User: The target is a DUF4440 domain-containing protein, and the starting design is a 63-residue minibinder. How does it sit?

Target: MDTEIRQLEEALRIAMLTSDVAALDGLIADALIFVGPSGEVFGKQDDLALHRSGRQKLSMAEWQSVEIALHDQTAVALTTADLAGTFDGAAFSGRFRYCRFWGKTDGVWQVLGGSVVALPPAMETIA

Starting design: SFQPLSDEEAARFRGMGPIAAALLEFLERARRGELSEEEEEQARRLQESMMDFAEEKEEARRQ

Structure prediction before any mutation:
């Protein structure tokens, strides 16, 4: 059970890293409700539009930790992620904490909703 | 030269959360005088590209 959600989180990581719109389309529920780091609410088509544009190119997507609470046909995955890439050639990077709600409908797990917050840079801040 | 995102700009960046968060961090560091000249230019380019993408999305909706 835990292993299945970890595999889904890994599939999501790969799809994001490669901007695999078809894979994202299968992993994300049509009725997705997601809250971004600035409090903005968005849906599946907003997420797919970014990847479909080809304007974002991730160079790194690392799941630093994945914590799972599984409840029958639903699961909460708390993932700490390091992301880096470019948007139209302009670099960006950051550390984020995703809280994703996975639900299984007709034998298929999809992200139903969630949120993401920005975290401080990697914990090694004192030299 | 750099300006914080307005509430309207933030709403237009739906689905660009990680990119927008990175821009806000750049702006905060700029306010503290912590950016190099190169980093300031990078942040400016990122902001301009994000605004352009938001305008493209709006134009596509109007078709």
């Amino acid at each position: 059970m835990d292993t299945e959600i970890r595999q889904l989180e890994e599939a999501l990581r790969i799809a994001m890293l490669t901007s695999d719109v078809a894979a994202l389309d299968g992993l994300i529920a049509d009725a997705l409700i997601f809250v971004g780091p600035s409090g903005e609410v968005f849906g599946k088509q907003d997420d797919l539009a970014l990847h479909r544009s080809g304007r974002q190119k991730l160079s790194m997507a690392e799941w630093q930790s994945v914590e799972i609470a599984l409840h029958d046909q639903t699961a909460v995955a708390l993932t700490t992620a390091d992301l880096a890439g470019t948007f139209d050639g302009a670099a960006f990077s950051g550390r984020f904490r995703y809280c994703r709600f996975w639900g299984k409908t007709d034998g298929v797990w999809q992200v139903l909703g969630g949120s993401v917050v920005a975290l401080p840079p990697a914990m090694e801040t004192i030299a | 030269s750099f300006q914080p995102l307005s509430d309207e700009e933030a709403a237009r960046f739906r689905g660009m959360g990680p990119i927008a968060a990175a821009l806000l961090e750049f702006l905060e560091r700029a306010r503290r005088g912590e950016l190099s000249e190169e980093e300031e230019e990078q942040a400016r380019r990122l902001q301009e590209s994000m605004m352009d993408f938001a305008e493209e999305k709006e134009e596509a909706r109007r078709q």

Expert: The binder's second helix sets P18, I19 and A21 against a largely hydrophobic patch that includes target L83, F87, F92 and F96. Its third helix adds F53 against target L50 and F87, while D52 and E56 pair with target R55. Binder R14, K57 and R61 form salt bridges with target D46. All structures and outcomes here are computed, and none is confirmed by experiment.

User: With that as the baseline, what does S to F at position 49 do?

Expert: Binder S49, in the third helix, lies against target F87 and hydrogen-bonds to D88 and, through its backbone, R55. The mutation is expected to reduce affinity sharply. No reliable bound arrangement emerges, probably because the ring needs more room than this site offers.

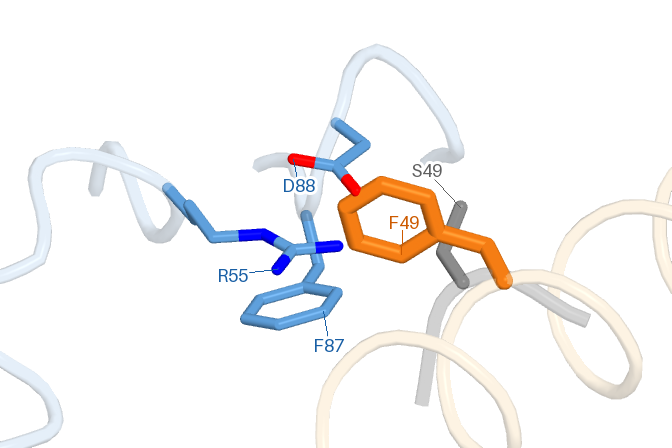
S to F at position 49 is overlaid on the earlier pose, with the old side chain gray, the new one orange and target R55, F87 and D88 blue. Throughout, dashed lines are the polar contacts of just the one model drawn; a bond that most other predictions lack is treated as absent in the text.

User: And I to A at position 19?

Expert: Binder I19 nestles among target L50, Q56, F87 and F92. Predicted binding is greatly reduced, and the binder's placement becomes uncertain. A lone methyl group likely leaves this hydrophobic hollow underfilled.

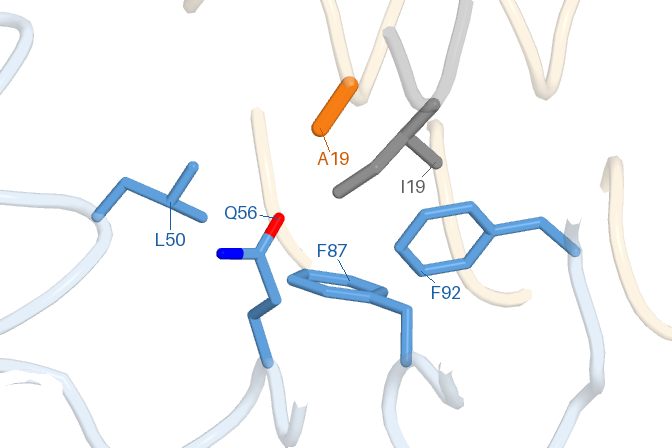
I to A at position 19 is overlaid on the earlier pose among target L50, Q56, F87 and F92.

User: What about F to S at position 13, I to L at 19 and D to E at 52 together?

Expert: Binder F13, in the loop, grazes target E40, while I19 fills the hollow and D52 pairs with target R55. This step is inferior by the score and yields no dependable pose. Leucine's different branching may fit less well, but the three effects cannot be separated.

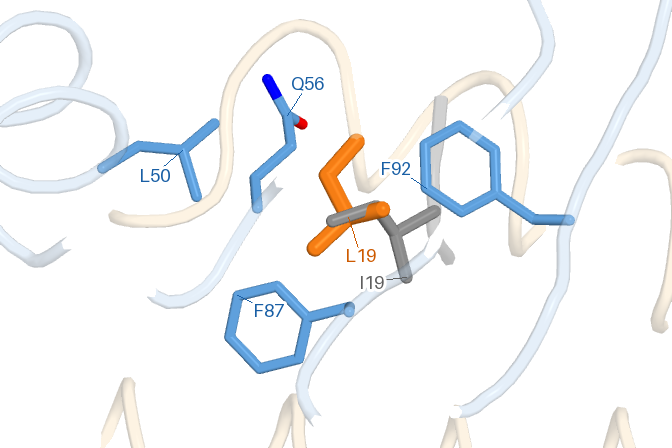
I to L at position 19 appears with target L50, Q56, F87 and F92.

User: How about R to I at position 45, M to L at 50 and F to S at 53?

Expert: All lie in the third helix. R45 brushes target D88, G89 and A90, M50 brushes target F87, and F53 rests on target L50, S53, R55 and F87. The calculation strongly disfavors the set and leaves its docking unresolved. Losing the aromatic ring is a plausible cause, though it is not tested alone.

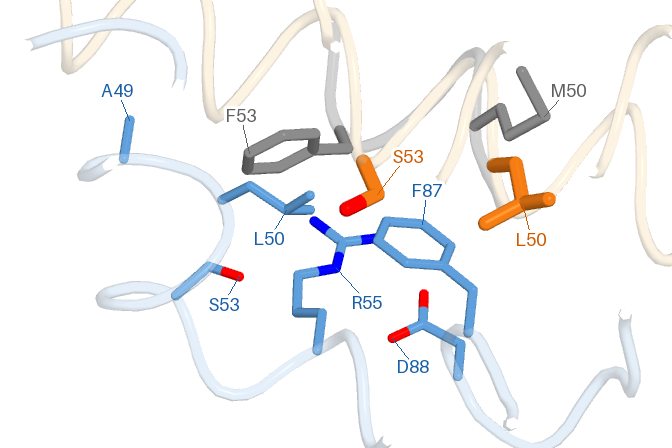
F to S at position 53 and M to L at 50 are overlaid on the earlier pose near target L50, R55 and F87.

User: What happens with I to H at position 19?

Expert: This replaces the isoleucine lying against target L50, Q56, F87 and F92. The variant is far inferior by the score, with no trustworthy placement. Histidine's polar ring probably pays a price for burial beside two phenylalanines.

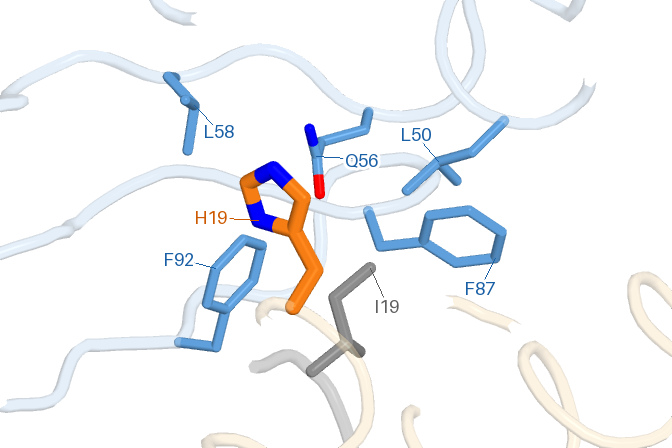
I to H at position 19 is overlaid on the earlier pose beside target Q56, F87 and F92.

User: And M to Y at position 50?

Expert: Binder M50 only skims target F87. Predicted binding falls steeply, and the complex is poorly defined. So light a contact explains little, although a rigid tyrosine may not fit where methionine can bend.

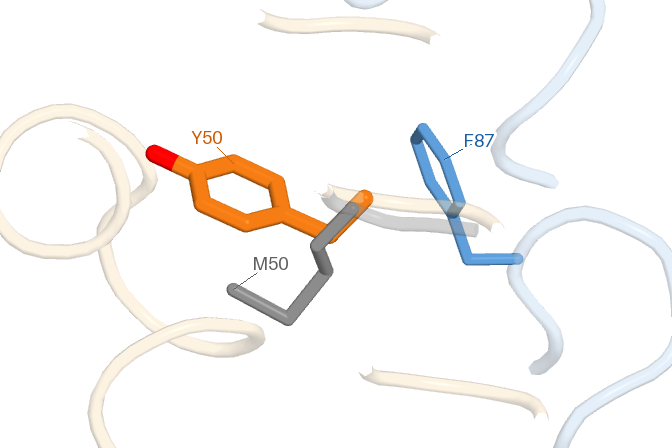
M to Y at position 50 is shown beside target F87.

User: What does I to W at position 19 give?

Expert: The isoleucine's partners are still target L50, Q56, F87 and F92. The mutation is expected to reduce affinity. Tryptophan hydrogen-bonds to target Q56, keeps both phenylalanines and reaches G85 and T86, but gives up L50. Binder P18 gains target F92, while binder R14 loses target E40 and binder Q42 loses target A91. The larger ring seems to fit at the expense of contacts elsewhere.

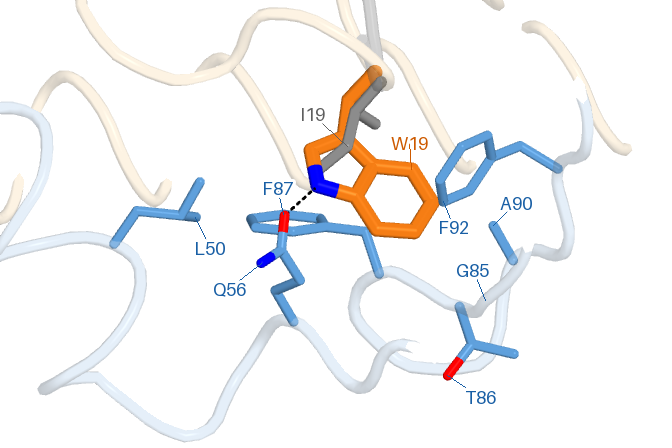
I to W at position 19 appears among target Q56, G85, T86, F87 and F92.

User: What about A to M at position 10?

Expert: Binder A10, in the first helix, just reaches target E40. The calculation favors this mutation, and it joins the baseline. Methionine makes only glancing contact with target S38, and binder R14 stops resting on target E40, so the contacts do not explain the gain.

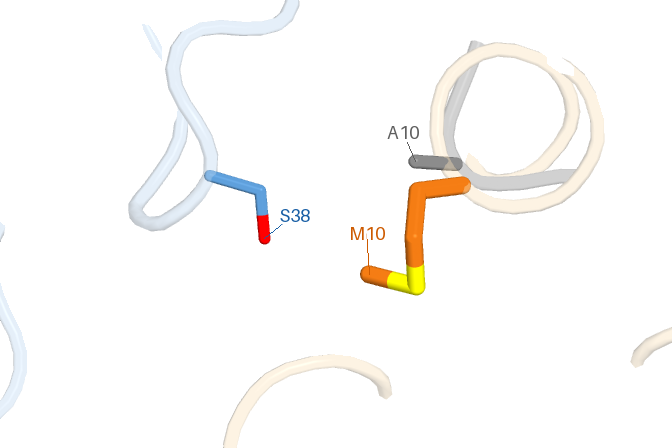
A to M at position 10 is shown near target S38.

User: And S to A at position 49?

Expert: The serine touches target F87 and hydrogen-bonds to R55 and D88. Predicted binding is reduced, so serine stays. Alanine still meets target F87 and D88 but makes neither hydrogen bond, which may be the cost. Binder R45 gains a bond to the backbone of target G89, while binder M50 leaves target F87.

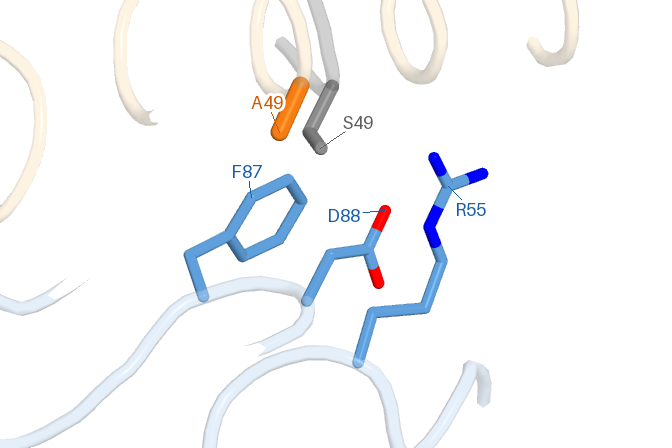
S to A at position 49 appears with target R55, F87 and D88.

User: What of A to R at position 11, S to A at 49 and F to Y at 53 together?

Expert: Binder A11, in the first helix, grazes target E40. S49 bonds to target R55 and D88, and F53 lies on target L50, S53, R55 and F87. This step is expected to enhance affinity, and all three mutations enter the baseline.

R11 hydrogen-bonds to the backbone of target S38, and Y53 to that of target L50 while keeping most of the ring's packing. Binder A49 touches only target F87. Binder A20 and A21 gain target P37 and A118, respectively, whereas binder I19, M50 and D52 lose target L50, F87 and R55. Since alanine at 49 is unfavorable alone, the new backbone bonds may supply the benefit, but neither is isolated.

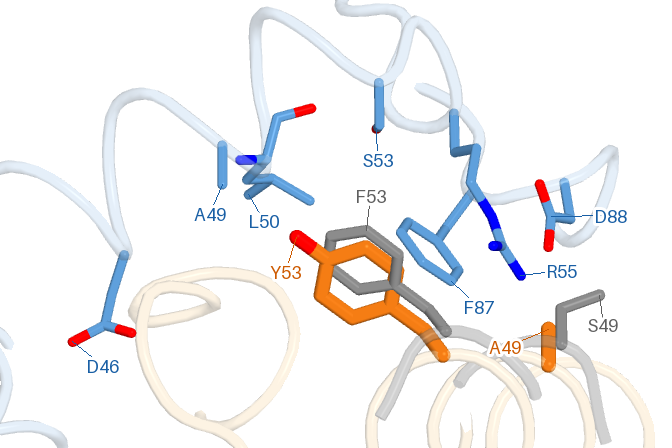
F to Y at position 53 and S to A at 49 appear with target L50, R55, F87 and D88.

User: How does G to P at position 17 fare?

Expert: Binder G17, early in the second helix, lightly touches target P37 and V116. Proline is strongly disfavored by the calculation, and no clear binding mode remains. Its ring may crowd this close approach or forbid a backbone shape that glycine allows.

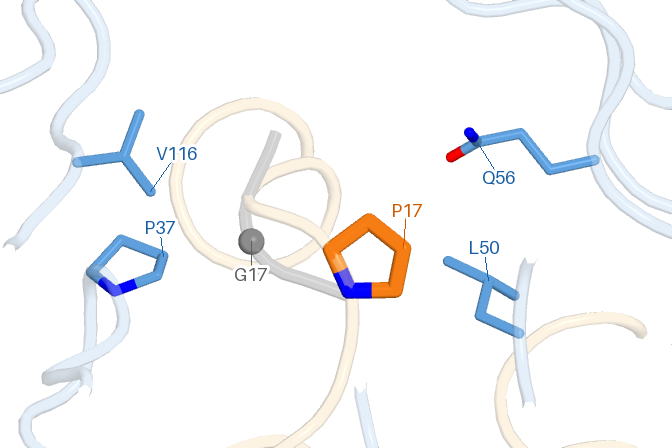
G to P at position 17 is overlaid on the earlier pose near target P37 and V116.

User: And R to F at position 11?

Expert: Binder R11 lies against target S38 and bonds to its backbone. Predicted binding is much reduced. Phenylalanine settles on target E40 instead, and despite some added packing elsewhere, binder R14 loses its salt bridge to target D46 and its bond to the backbone of V41. This edge of the site appears to depend on polar links that packing cannot replace.

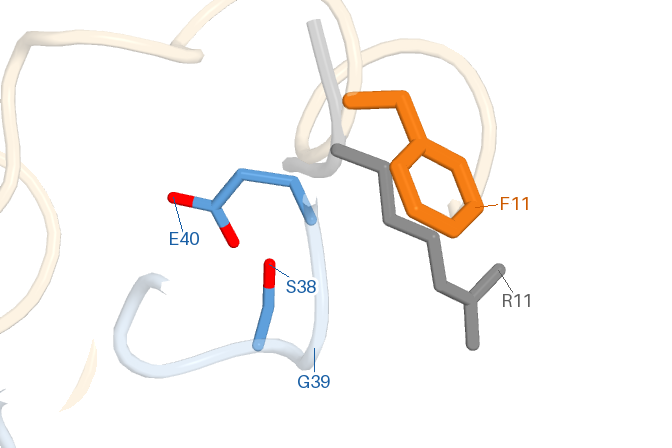
R to F at position 11 is shown with target S38, G39 and E40.

User: What about R to Y at position 11, P to A at 18 and K to Q at 57?

Expert: Binder R11 bonds to target S38, P18 sits on target L83 and F96, and K57 has no lasting contact in this baseline. The combination is far inferior by the score and cannot be placed reliably. Removing both a polar link and proline's hydrophobic packing may be responsible, in unknown proportions.

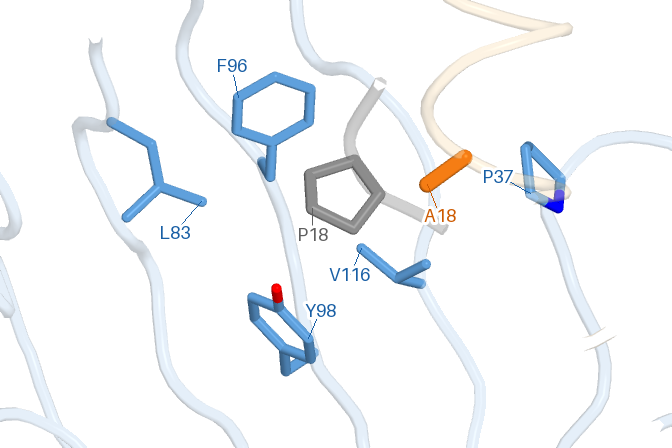
P to A at position 18 is overlaid on the earlier pose beside target L83, F96 and Y98.

User: What does A to H at position 49 do?

Expert: Binder A49 sits against target F87. Histidine is expected to reduce affinity greatly, and the pose becomes uncertain. Together with the phenylalanine result, this suggests that only a small side chain fits here.

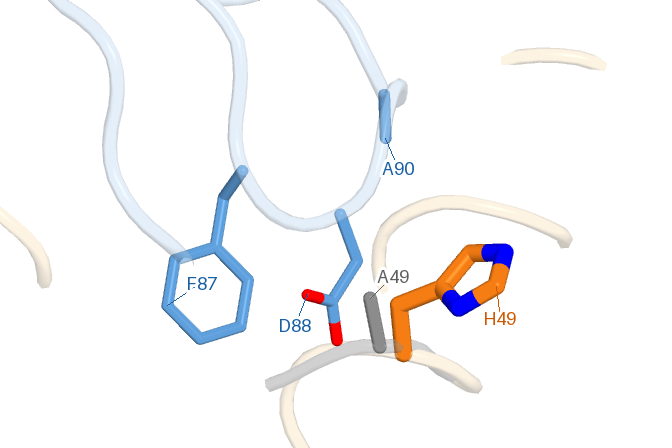
A to H at position 49 is overlaid on the earlier pose near target F87, D88 and A90.

User: And R to F at position 14, I to V at 19 and Y to D at 53?

Expert: Binder R14, in the loop, engages target V41, F42 and D46. I19 meets target Q56, F87 and F92, and Y53 meets target L50, R55 and F87. The calculation heavily disfavors this step and gives no settled complex. A salt bridge, some hydrophobic bulk and an aromatic ring go at once, and any could matter.

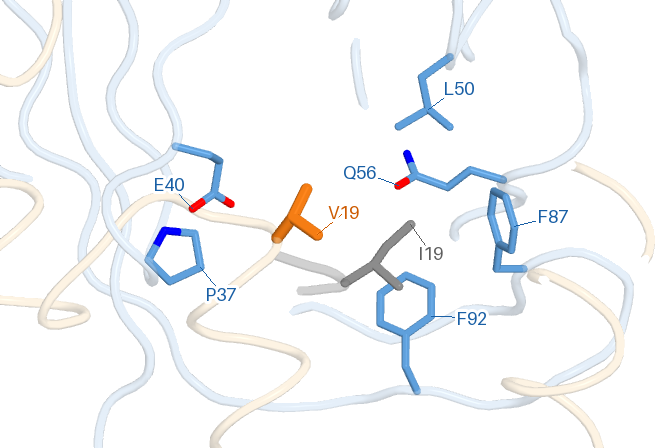
I to V at position 19 is overlaid on the earlier pose among target Q56, F87 and F92.

User: How about L to Q at position 27?

Expert: Binder L27, in the second helix, has no persistent contact with the target. The variant is superior by the score and becomes the baseline. Glutamine makes no lasting contact either, although binder R11 now also rests on target G39. Any benefit is presumably indirect.

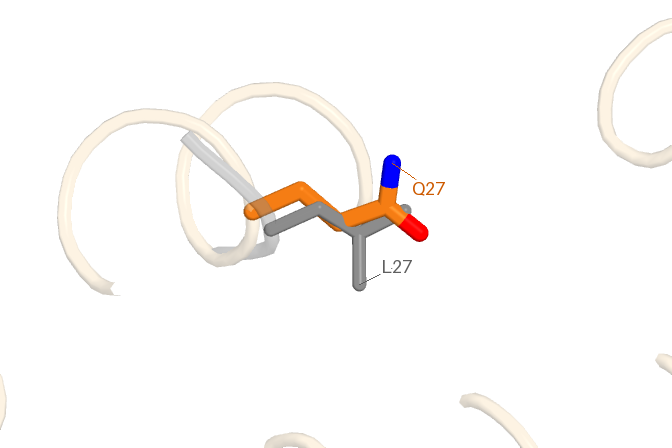
L to Q at position 27 is shown, with no target residue near enough to draw.

User: What follows from G to V at position 15, M to I at 16 and R to I at 45?

Expert: In the binder's loop, G15 skims target F42, D46, D47 and L50, and M16 leans on target F87. Binder R45 grazes target A90. Predicted binding drops sharply, with no convincing pose. Two beta-branched residues may distort a closely fitting loop, though the mutation at 45 could also contribute.

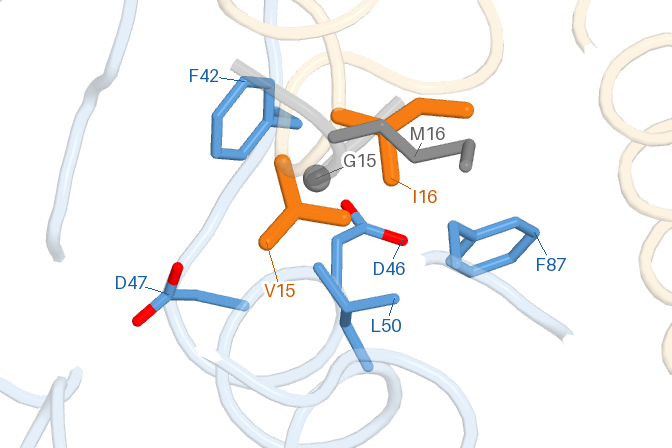
G to V at position 15 and M to I at 16 are overlaid on the earlier pose near target F42, D46, L50 and F87.

User: What does I to W at position 19 do on this baseline?

Expert: Binder I19 now touches target Q56, F87 and F92. Tryptophan is again inferior by the score. It keeps those partners, hydrogen-bonds to target Q56 and reaches L58. Binder M16, A21 and M50 gain contacts, but binder L46 loses target F92. The bulky ring may unsettle neighboring packing even as it adds its own.

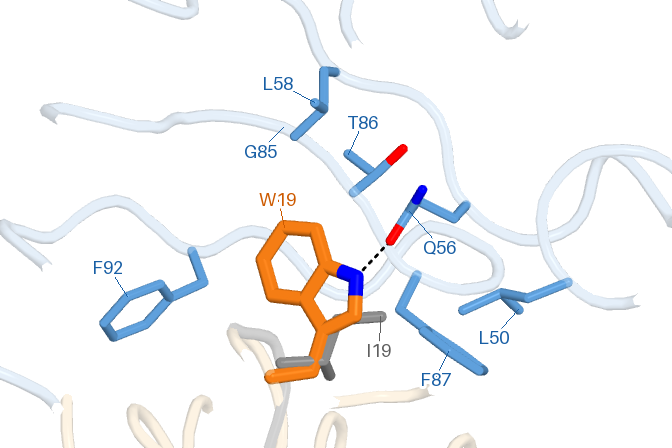
I to W at position 19 appears with target Q56, L58, F87 and F92.

User: And L to E at position 46?

Expert: Binder L46, in the third helix, covers target A90 and F92. The mutation is strongly disfavored by the calculation, and the binder has no well-defined position. Glutamate likely puts an unpaired charge against a nonpolar surface.

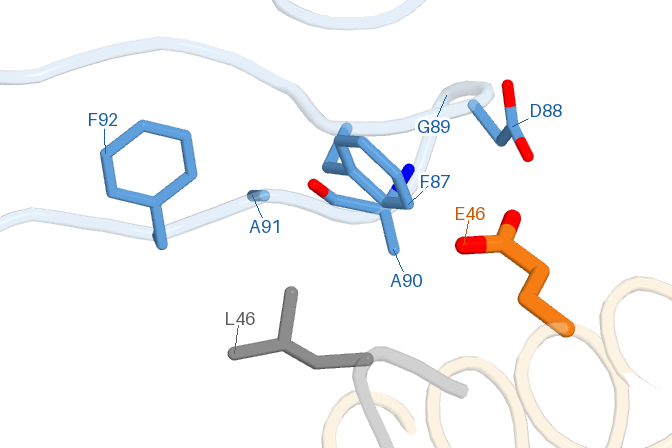
L to E at position 46 is overlaid on the earlier pose beside target A90 and F92.

User: Which design comes out best overall?

Expert: It carries A to M at position 10, A to R at 11, L to Q at 27, S to A at 49 and F to Y at 53. Its predicted binding is greatly improved over the start, and its interface is modelled with confidence.

Final design: SFQPLSDEEMRRFRGMGPIAAALLEFQERARRGELSEEEEEQARRLQEAMMDYAEEKEEARRQ

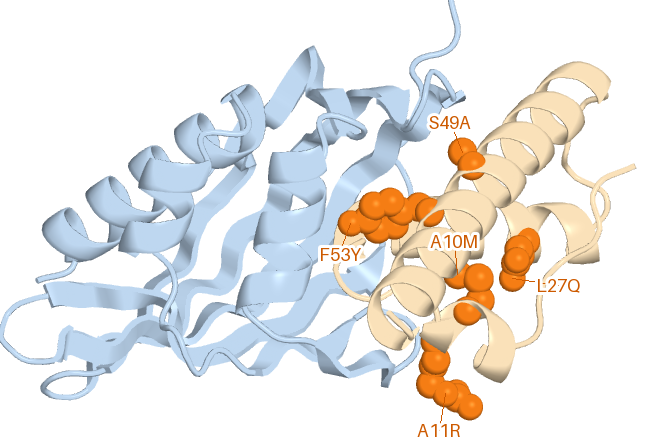
The whole final complex shows the target in pale blue and the binder in pale orange, with side chains that differ from the start as orange spheres.

User: What does this target want from a binder?

Expert: The predictions favor a closely fitted hydrophobic center. Binder M16, I19 and L46 cover the region around target F87 and F92, while binder P18 and A21 cover target F96. Isoleucine is preferred at 19 over alanine, histidine or tryptophan. Position 49 appears to need a small residue and position 53 an aromatic one, with tyrosine able to bond to the backbone of target L50.

Around that center, they favor polar side chains: binder R11 beside target S38, binder R14 paired with target D46, binder Q42 bonded to target A91 and binder E56 paired with target R55. Methionine at 10 and glutamine at 27 are also favored, for reasons the contacts leave unclear. The predictions argue against phenylalanine at 11, proline at 17, a negative charge at 46 and bulky rings at 49 or 50.